Side-chain swaps in a minibinder against ribosomal protein uS9

The target is bacterial small ribosomal subunit protein uS9.

Target sequence: MATAIKKTTKTKEVTRKPLAAEGRYVYAVGRRKTAVAQVRYYADAKAETLEIVVNDRPYAEYFNTFEQREACVAPLKVVGKSEAAKISVLVSGGGLSGQADAVKLGIARALVEHDALVRPALKAEKLLTRDPRAVERKKPGLKKARRAPQWAKR

Starting binder sequence: PSPEEAKREYQELYREIQKLQEEVLKSKNKAGHKRLRRMVRRLRRKVERFERENPEYKPEVQTLLYILKWLERRLSQ

Predicted structure:
Amino acid sequence: MATAIKKTTKTKEVTRKPLAAEGRYVYAVGRRKTAVAQVRYYADAKAETLEIVVNDRPYAEYFNTFEQREACVAPLKVVGKSEAAKISVLVSGGGLSGQADAVKLGIARALVEHDALVRPALKAEKLLTRDPRAVERKKPGLKKARRAPQWAKR
Amino acid sequence: PSPEEAKREYQELYREIQKLQEEVLKSKNKAGHKRLRRMVRRLRRKVERFERENPEYKPEVQTLLYILKWLERRLSQ
């Protein structure tokens, strides 16, 4: 294969669309049910307004309810960054409510990664804790497991 | 104030708040809460003065102020 396409260096740079890649960022992942949020927090940017971009759209356009939009901002309010911040998120899986919760967790984790001072406050506000209601989805397994064992009995 | 002096002062405030946060989280009895609340209020005034003198630190200062506010609430419970 061509050495000019040396995949080792380009893989990381090319695999993503430019979100708001204007500098260094702090990376973190938030998960909720099947939703996954990949967060880039541009802590060094001199933001003058709150800029949260989710899948290349402003978060307020991406999420449809006040509760979902507030979830994105909640970690920033605890640490005093809700008036001006630059954050880029790639979210996939789940529904919008699960995605909003995944974004909330991912932003909270990115804030802790940037400044450990905020961890106790974020933890106490339950912004670093996964939602325990994920257990609700376990119900379908019994019916399908019944089919699999009988088929395997031969 | 020079950039170096501002940075040094910010780092001092950060360490004081970090130490105070550790003391608050370890506090198990109410007898210490009055002293700790006084320390939180004193640090808040220092941080607010620093912000007025160093407006370029507003993003960093906002985090410090919110942590101090959170500590004050915790000590009032």

Every structure and every effect on binding described here comes from computation, not experiment.

Q: Is binding diminished when the binder takes Q to E at position 18 and Q to F at position 21?

A: Yes, it is predicted to be greatly diminished, so the starting design remains the baseline. In the binder's first helix, Q18 rests against target L117, while Q21 hydrogen-bonds to that leucine's backbone and touches target P120. Phenylalanine cannot make that bond, but the candidate has no reliable placement, and neither swap can be blamed alone.

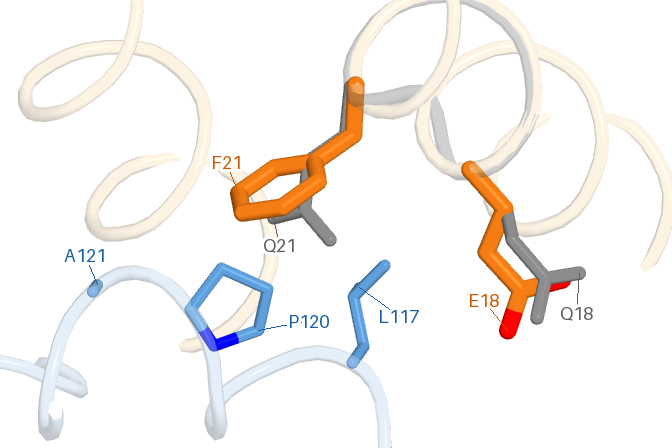
Q to E at position 18 and Q to F at position 21, overlaid on the baseline pose, with old side chains gray, new ones orange and target L117, P120 and A121 blue. Throughout, dashed lines are the polar contacts of just the one model drawn; the text goes by what most predictions agree on, which may be fewer bonds.

Q: Is Y to D at position 14 worth synthesizing for tighter binding?

A: No, it is predicted to bind worse. Binder Y14 hydrogen-bonds to target D115 and lies against target L117. The candidate's pose is uncertain, but a short, negative aspartate would plausibly repel D115 and cover less of the leucine.

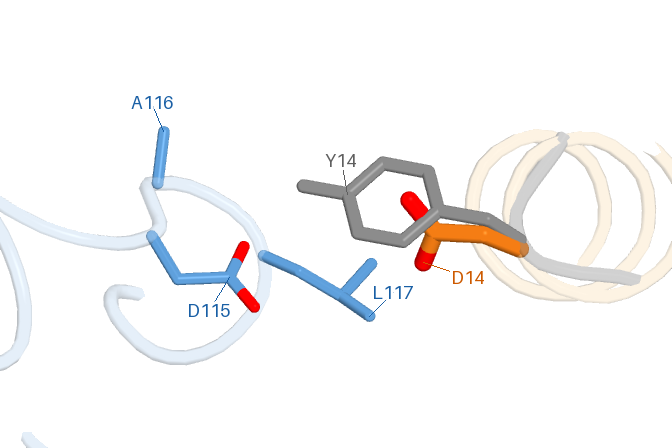
Y to D at position 14, overlaid on the baseline pose beside target D115 and L117.

Q: If we swap Y to H at position 66, do we lose affinity?

A: No, predicted affinity rises, and this candidate becomes the baseline. From the binder's third helix, either ring sits against target V79 and G80. The smaller histidine may fit better there, though the unchanged contacts do not explain the gain.

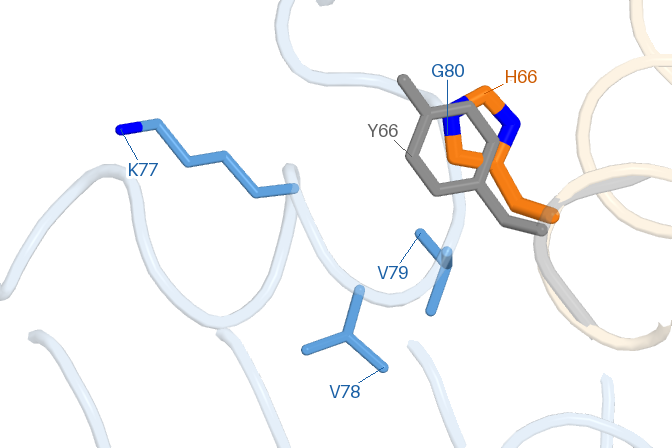
Y to H at position 66, with target K77, V79 and G80.

Q: Is N to A at position 54 harmful or helpful?

A: Neither, apparently: modelled binding is about the same, and N54 stays. This binder loop position makes no lasting contact with the target with either side chain.

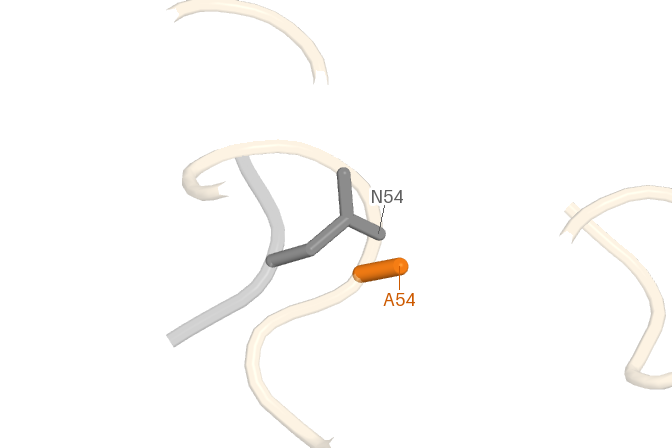
N to A at position 54, with no target residue near enough to draw.

Q: Does I to T at position 17 diminish binding?

A: No, predicted binding is about level, and the baseline keeps I17. The smaller, more polar threonine still meets target L117, which seems sufficient in this setting.

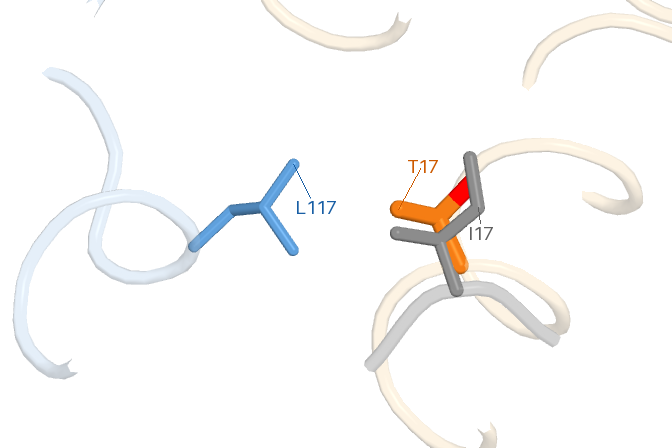
I to T at position 17, beside target L117.

Q: Is a candidate with Y to I at position 14 and P to K at position 59 worth making?

A: No, weaker binding is expected. Binder I14 loses the tyrosine's hydrogen bonds to target D115 and the L117 backbone, and only grazes L117. Binder position 59 gives up a backbone hydrogen bond to target K81 for a faint contact with target D44. Binder T63 also loses its bond to the target's V79 backbone, while binder H66 gains one to the K77 backbone. Either swap could be responsible.

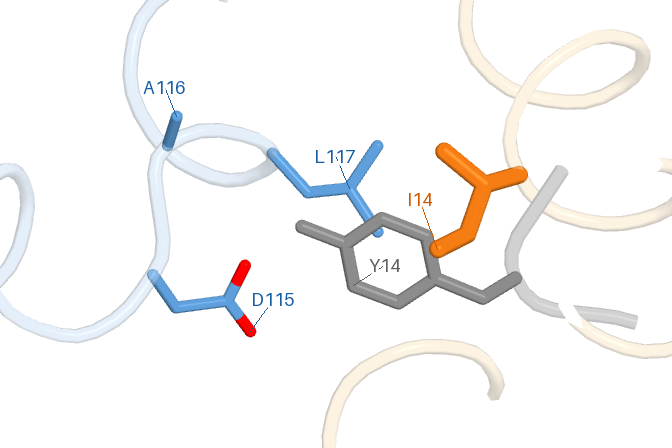
Y to I at position 14, with target D115 and L117.

Q: Do we lose affinity with Q to I at position 62 and W to R at position 70?

A: Yes, computed affinity falls sharply, and no dependable pose emerges. Binder Q62 only brushes target V79 and G80, whereas W70 covers target A121 and A124 and hydrogen-bonds to E125. Losing a broad ring over two small alanines is a plausible cause, though the swaps are not separated.

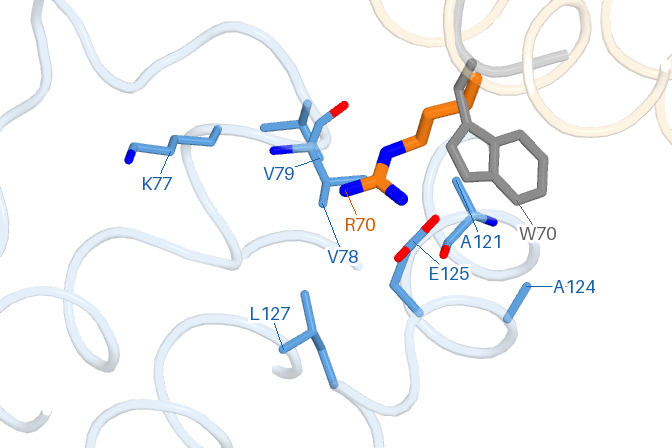
W to R at position 70, overlaid on the baseline pose near target A121, A124 and E125.

Q: Does P to D at position 59 help or harm?

A: It harms predicted binding severely. Binder P59 hydrogen-bonds through its backbone to target K81, and the aspartate candidate cannot be placed with confidence. An acid near a lysine looks reasonable, so the contacts leave this result unexplained.

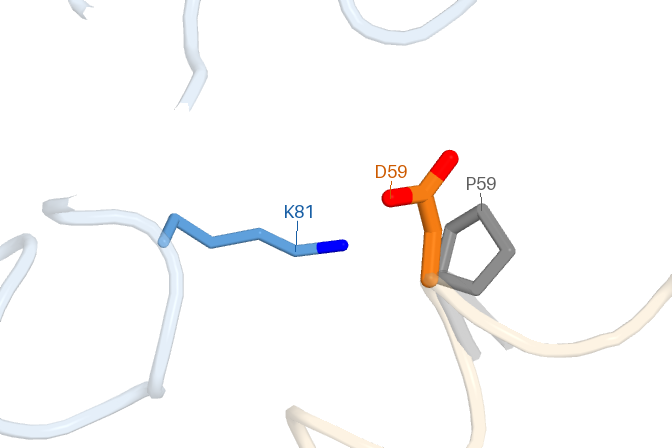
P to D at position 59, overlaid on the baseline pose beside target K81.

Q: Is binding diminished by Y to I at position 14 together with R to I at position 74?

A: Yes, the predicted loss is large. Binder I14 again lacks the tyrosine's hydrogen bonds, and I74 loses the arginine's slight touch on target A124. Binder T63 loses its bond to target V79 too. New packing by binder L25 and L64, on target A124 and L117 respectively, apparently fails to compensate.

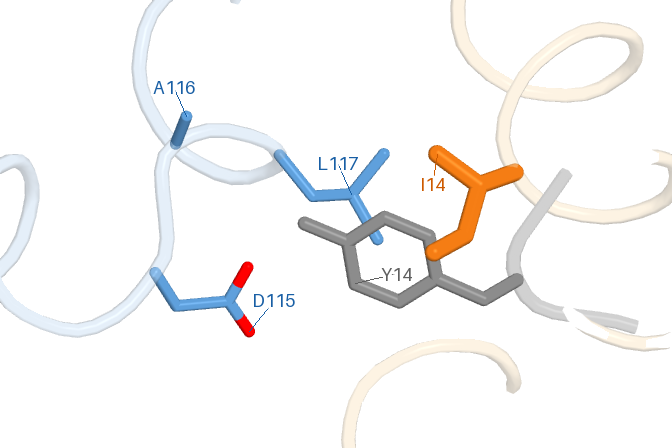
Y to I at position 14, beside target D115, A116 and L117.

Q: For tighter binding, should we synthesize Q to A at position 21 with I to V at position 67?

A: No, it is expected to bind far worse, and its pose is unresolved. Alanine cannot supply binder Q21's bond to the target's L117 backbone, and valine has less reach than I67 toward target V118. Shrinking both may leave the interface underfilled.

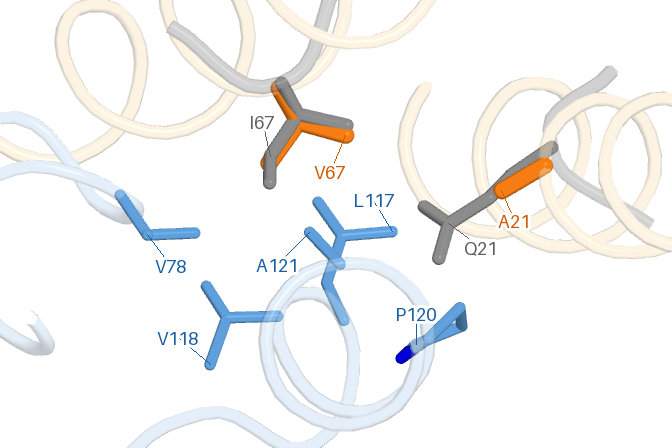
Q to A at position 21 and I to V at position 67, with target L117, V118 and P120.

Q: If we swap Q to S at position 62 and W to R at position 70, does affinity drop?

A: Yes, steeply in the prediction, with no trustworthy pose. Both candidates carrying R70 fare badly with different residues at the lightly engaged position 62. That suggests the tryptophan's packing on target A121 and A124 matters, although both also lose binder Q62.

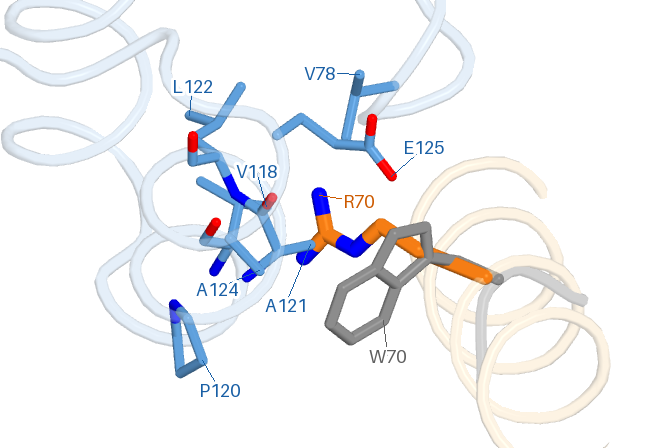
W to R at position 70, overlaid on the baseline pose by target V118, A121, A124 and E125.

Q: Is Y to R at position 14 with P to E at position 59 harmful or helpful?

A: Helpful, according to the prediction, and both swaps enter the baseline. Binder R14 forms a salt bridge with target D115 while still lying against L117. Binder E59 trades the backbone bond to target K81 for light contact with target K46 and K81, and binder T63 loses its bond to target V79. Better charge matching may outweigh the lost hydrogen bonds, but neither swap earns sole credit.

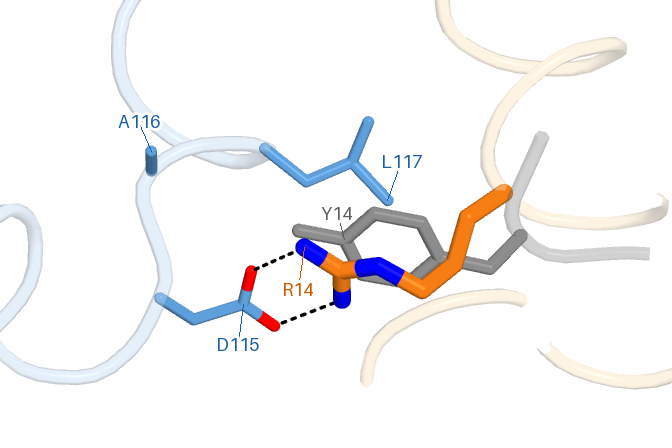
Y to R at position 14, with target D115 and L117.

Q: On this baseline, is binding diminished by I to T at position 17?

A: Yes, modelled binding now weakens. Threonine still touches target L117, and binder Q21 even gains a hydrogen bond to the target's A121 backbone, so the contacts offer no clear cause. A swap tolerated in one sequence can be costly in another.

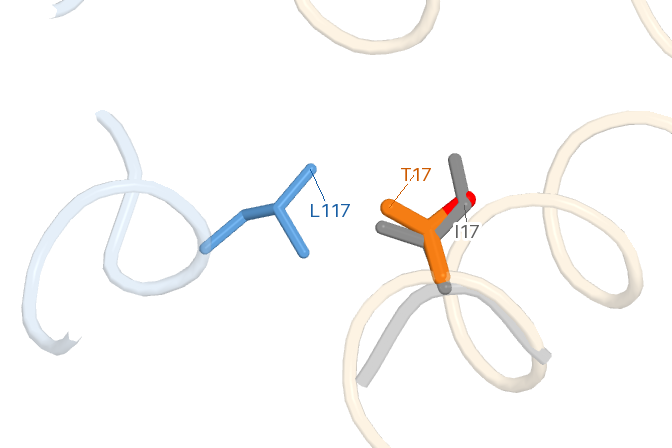
I to T at position 17, next to target L117.

Q: Is Q to L at position 21 with I to L at position 67 worth synthesizing?

A: Yes, likely so: predicted binding improves, and both leucines join the baseline. Binder L21 gives up the hydrogen bond to the target's L117 backbone and only skims L117 and P120. Binder L67 keeps the packing on target L117 and V118, and binder Q18 settles against L117. The leucines may suit this nonpolar patch better, though their separate contributions are unknown.

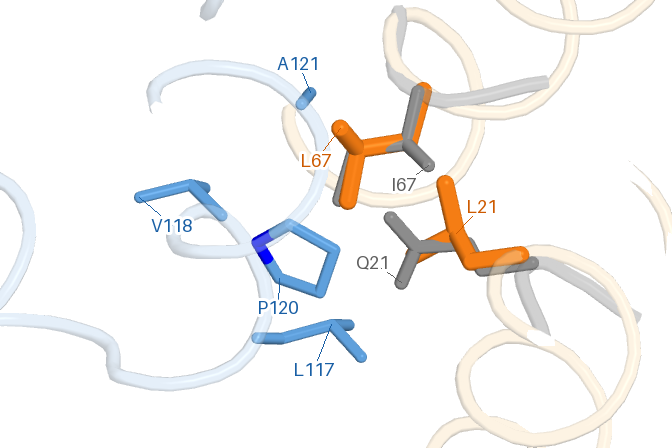
Q to L at position 21 and I to L at position 67, with target L117, V118 and P120.

Q: Do R to Y at position 14 and I to M at position 17 cost us affinity?

A: No, computed affinity is roughly kept, and the baseline stands. Binder Y14 replaces the salt bridge with hydrogen bonds to target D115 and the L117 backbone, perhaps a fair exchange. Both new residues still lie against L117, although binder Q18 no longer does.

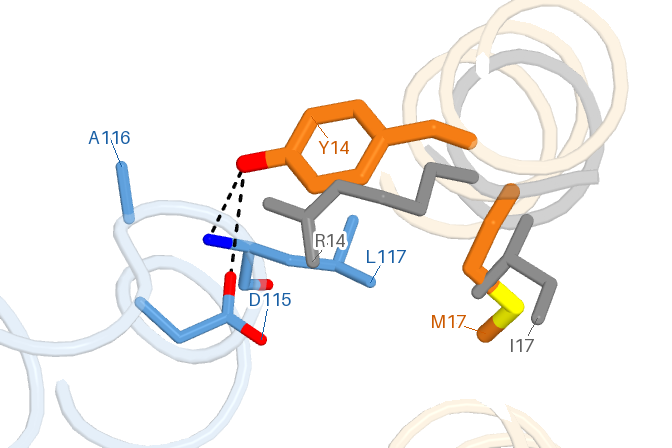
R to Y at position 14 and I to M at position 17, with target D115 and L117.

Q: Does R to K at position 14 with E to K at position 59 harm or help?

A: It harms modelled binding. Binder K14 keeps both the salt bridge to target D115 and the contact with L117. Binder E59 forms a salt bridge with target K46 in this baseline, whereas K59 merely grazes target A45. The charge reversal is the likelier cause, though it is not tested alone and binder Q18 also leaves target L117.

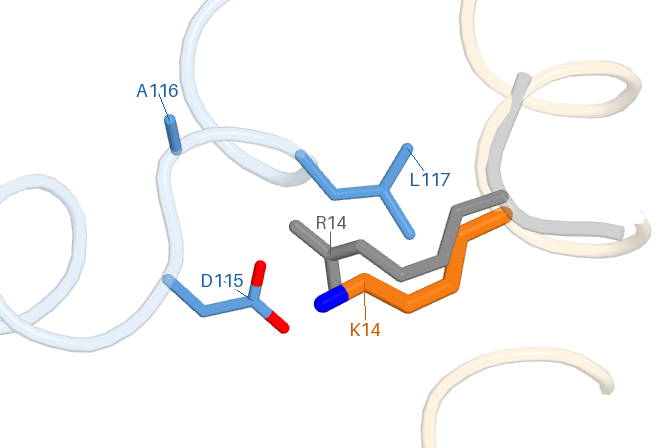
R to K at position 14, with target D115 and L117.

Q: Is binding diminished with R to L at position 8 and L to W at position 67?

A: Yes, predicted binding is far weaker, with no convincing pose. Binder R8 has no stable target contact, while L67 nestles against target L117 and V118. Tryptophan may be too bulky there, although an effect from position 8 cannot be excluded.

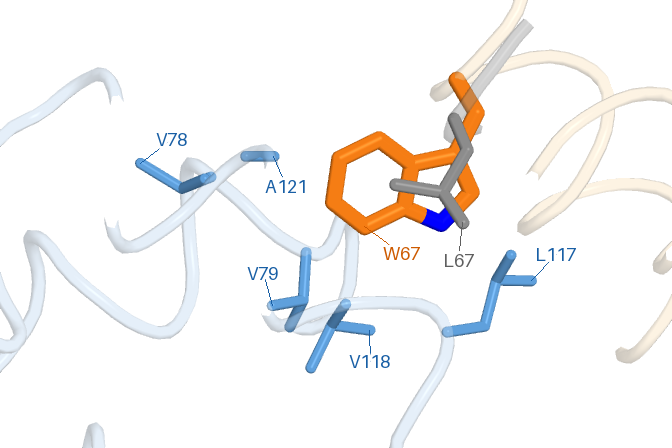
L to W at position 67, with target V79, L117 and V118.

The best design carries R14, L21, E59, H66 and L67. It is predicted to bind far better than the starting design, with a confidently modelled interface.

Final binder sequence: PSPEEAKREYQELRREIQKLLEEVLKSKNKAGHKRLRRMVRRLRRKVERFERENPEYKEEVQTLLHLLKWLERRLSQ

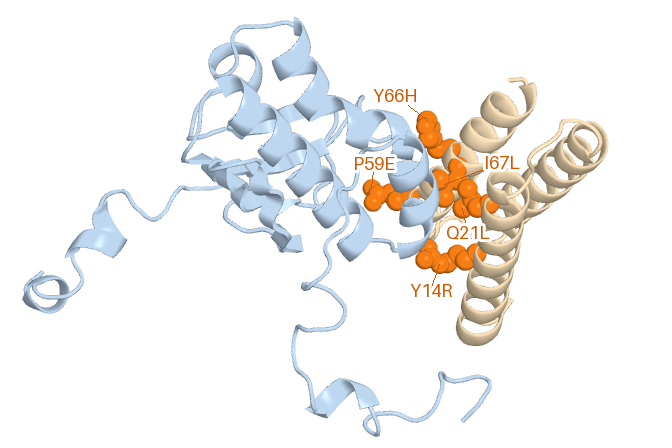
The final complex, with the target pale blue, the binder pale orange and side chains that differ from the start as orange spheres.

The predictions favor a binder that covers the target's nonpolar L117, V118, P120, A121 and A124. Binder I17, Q18 and L67 gather around L117, with L67 also reaching V118, while L25 covers P120 and A124, and W70 spans A121 and A124. Medium-sized nonpolar side chains suit positions 17, 21 and 67, with leucines favored as a pair at the latter two. A broad ring appears to suit position 70, where tryptophan also hydrogen-bonds to target E125.

Around that patch, the predictions favor matched polar partners. Binder position 14 does best with arginine or tyrosine, which engage both target D115 and L117. Glutamate at 59 pairs with target K46, and histidine at 66 rests on target V79 and G80 while bonding to the K77 backbone. The predictions argue against aspartate at binder position 14 or 59 and, depending on context, threonine at 17. On the less certain evidence of paired swaps, they also disfavor isoleucine at 14, lysine at 59, arginine at 70, tryptophan at 67, glutamate at 18 with phenylalanine at 21, and shrinking 21 and 67 together.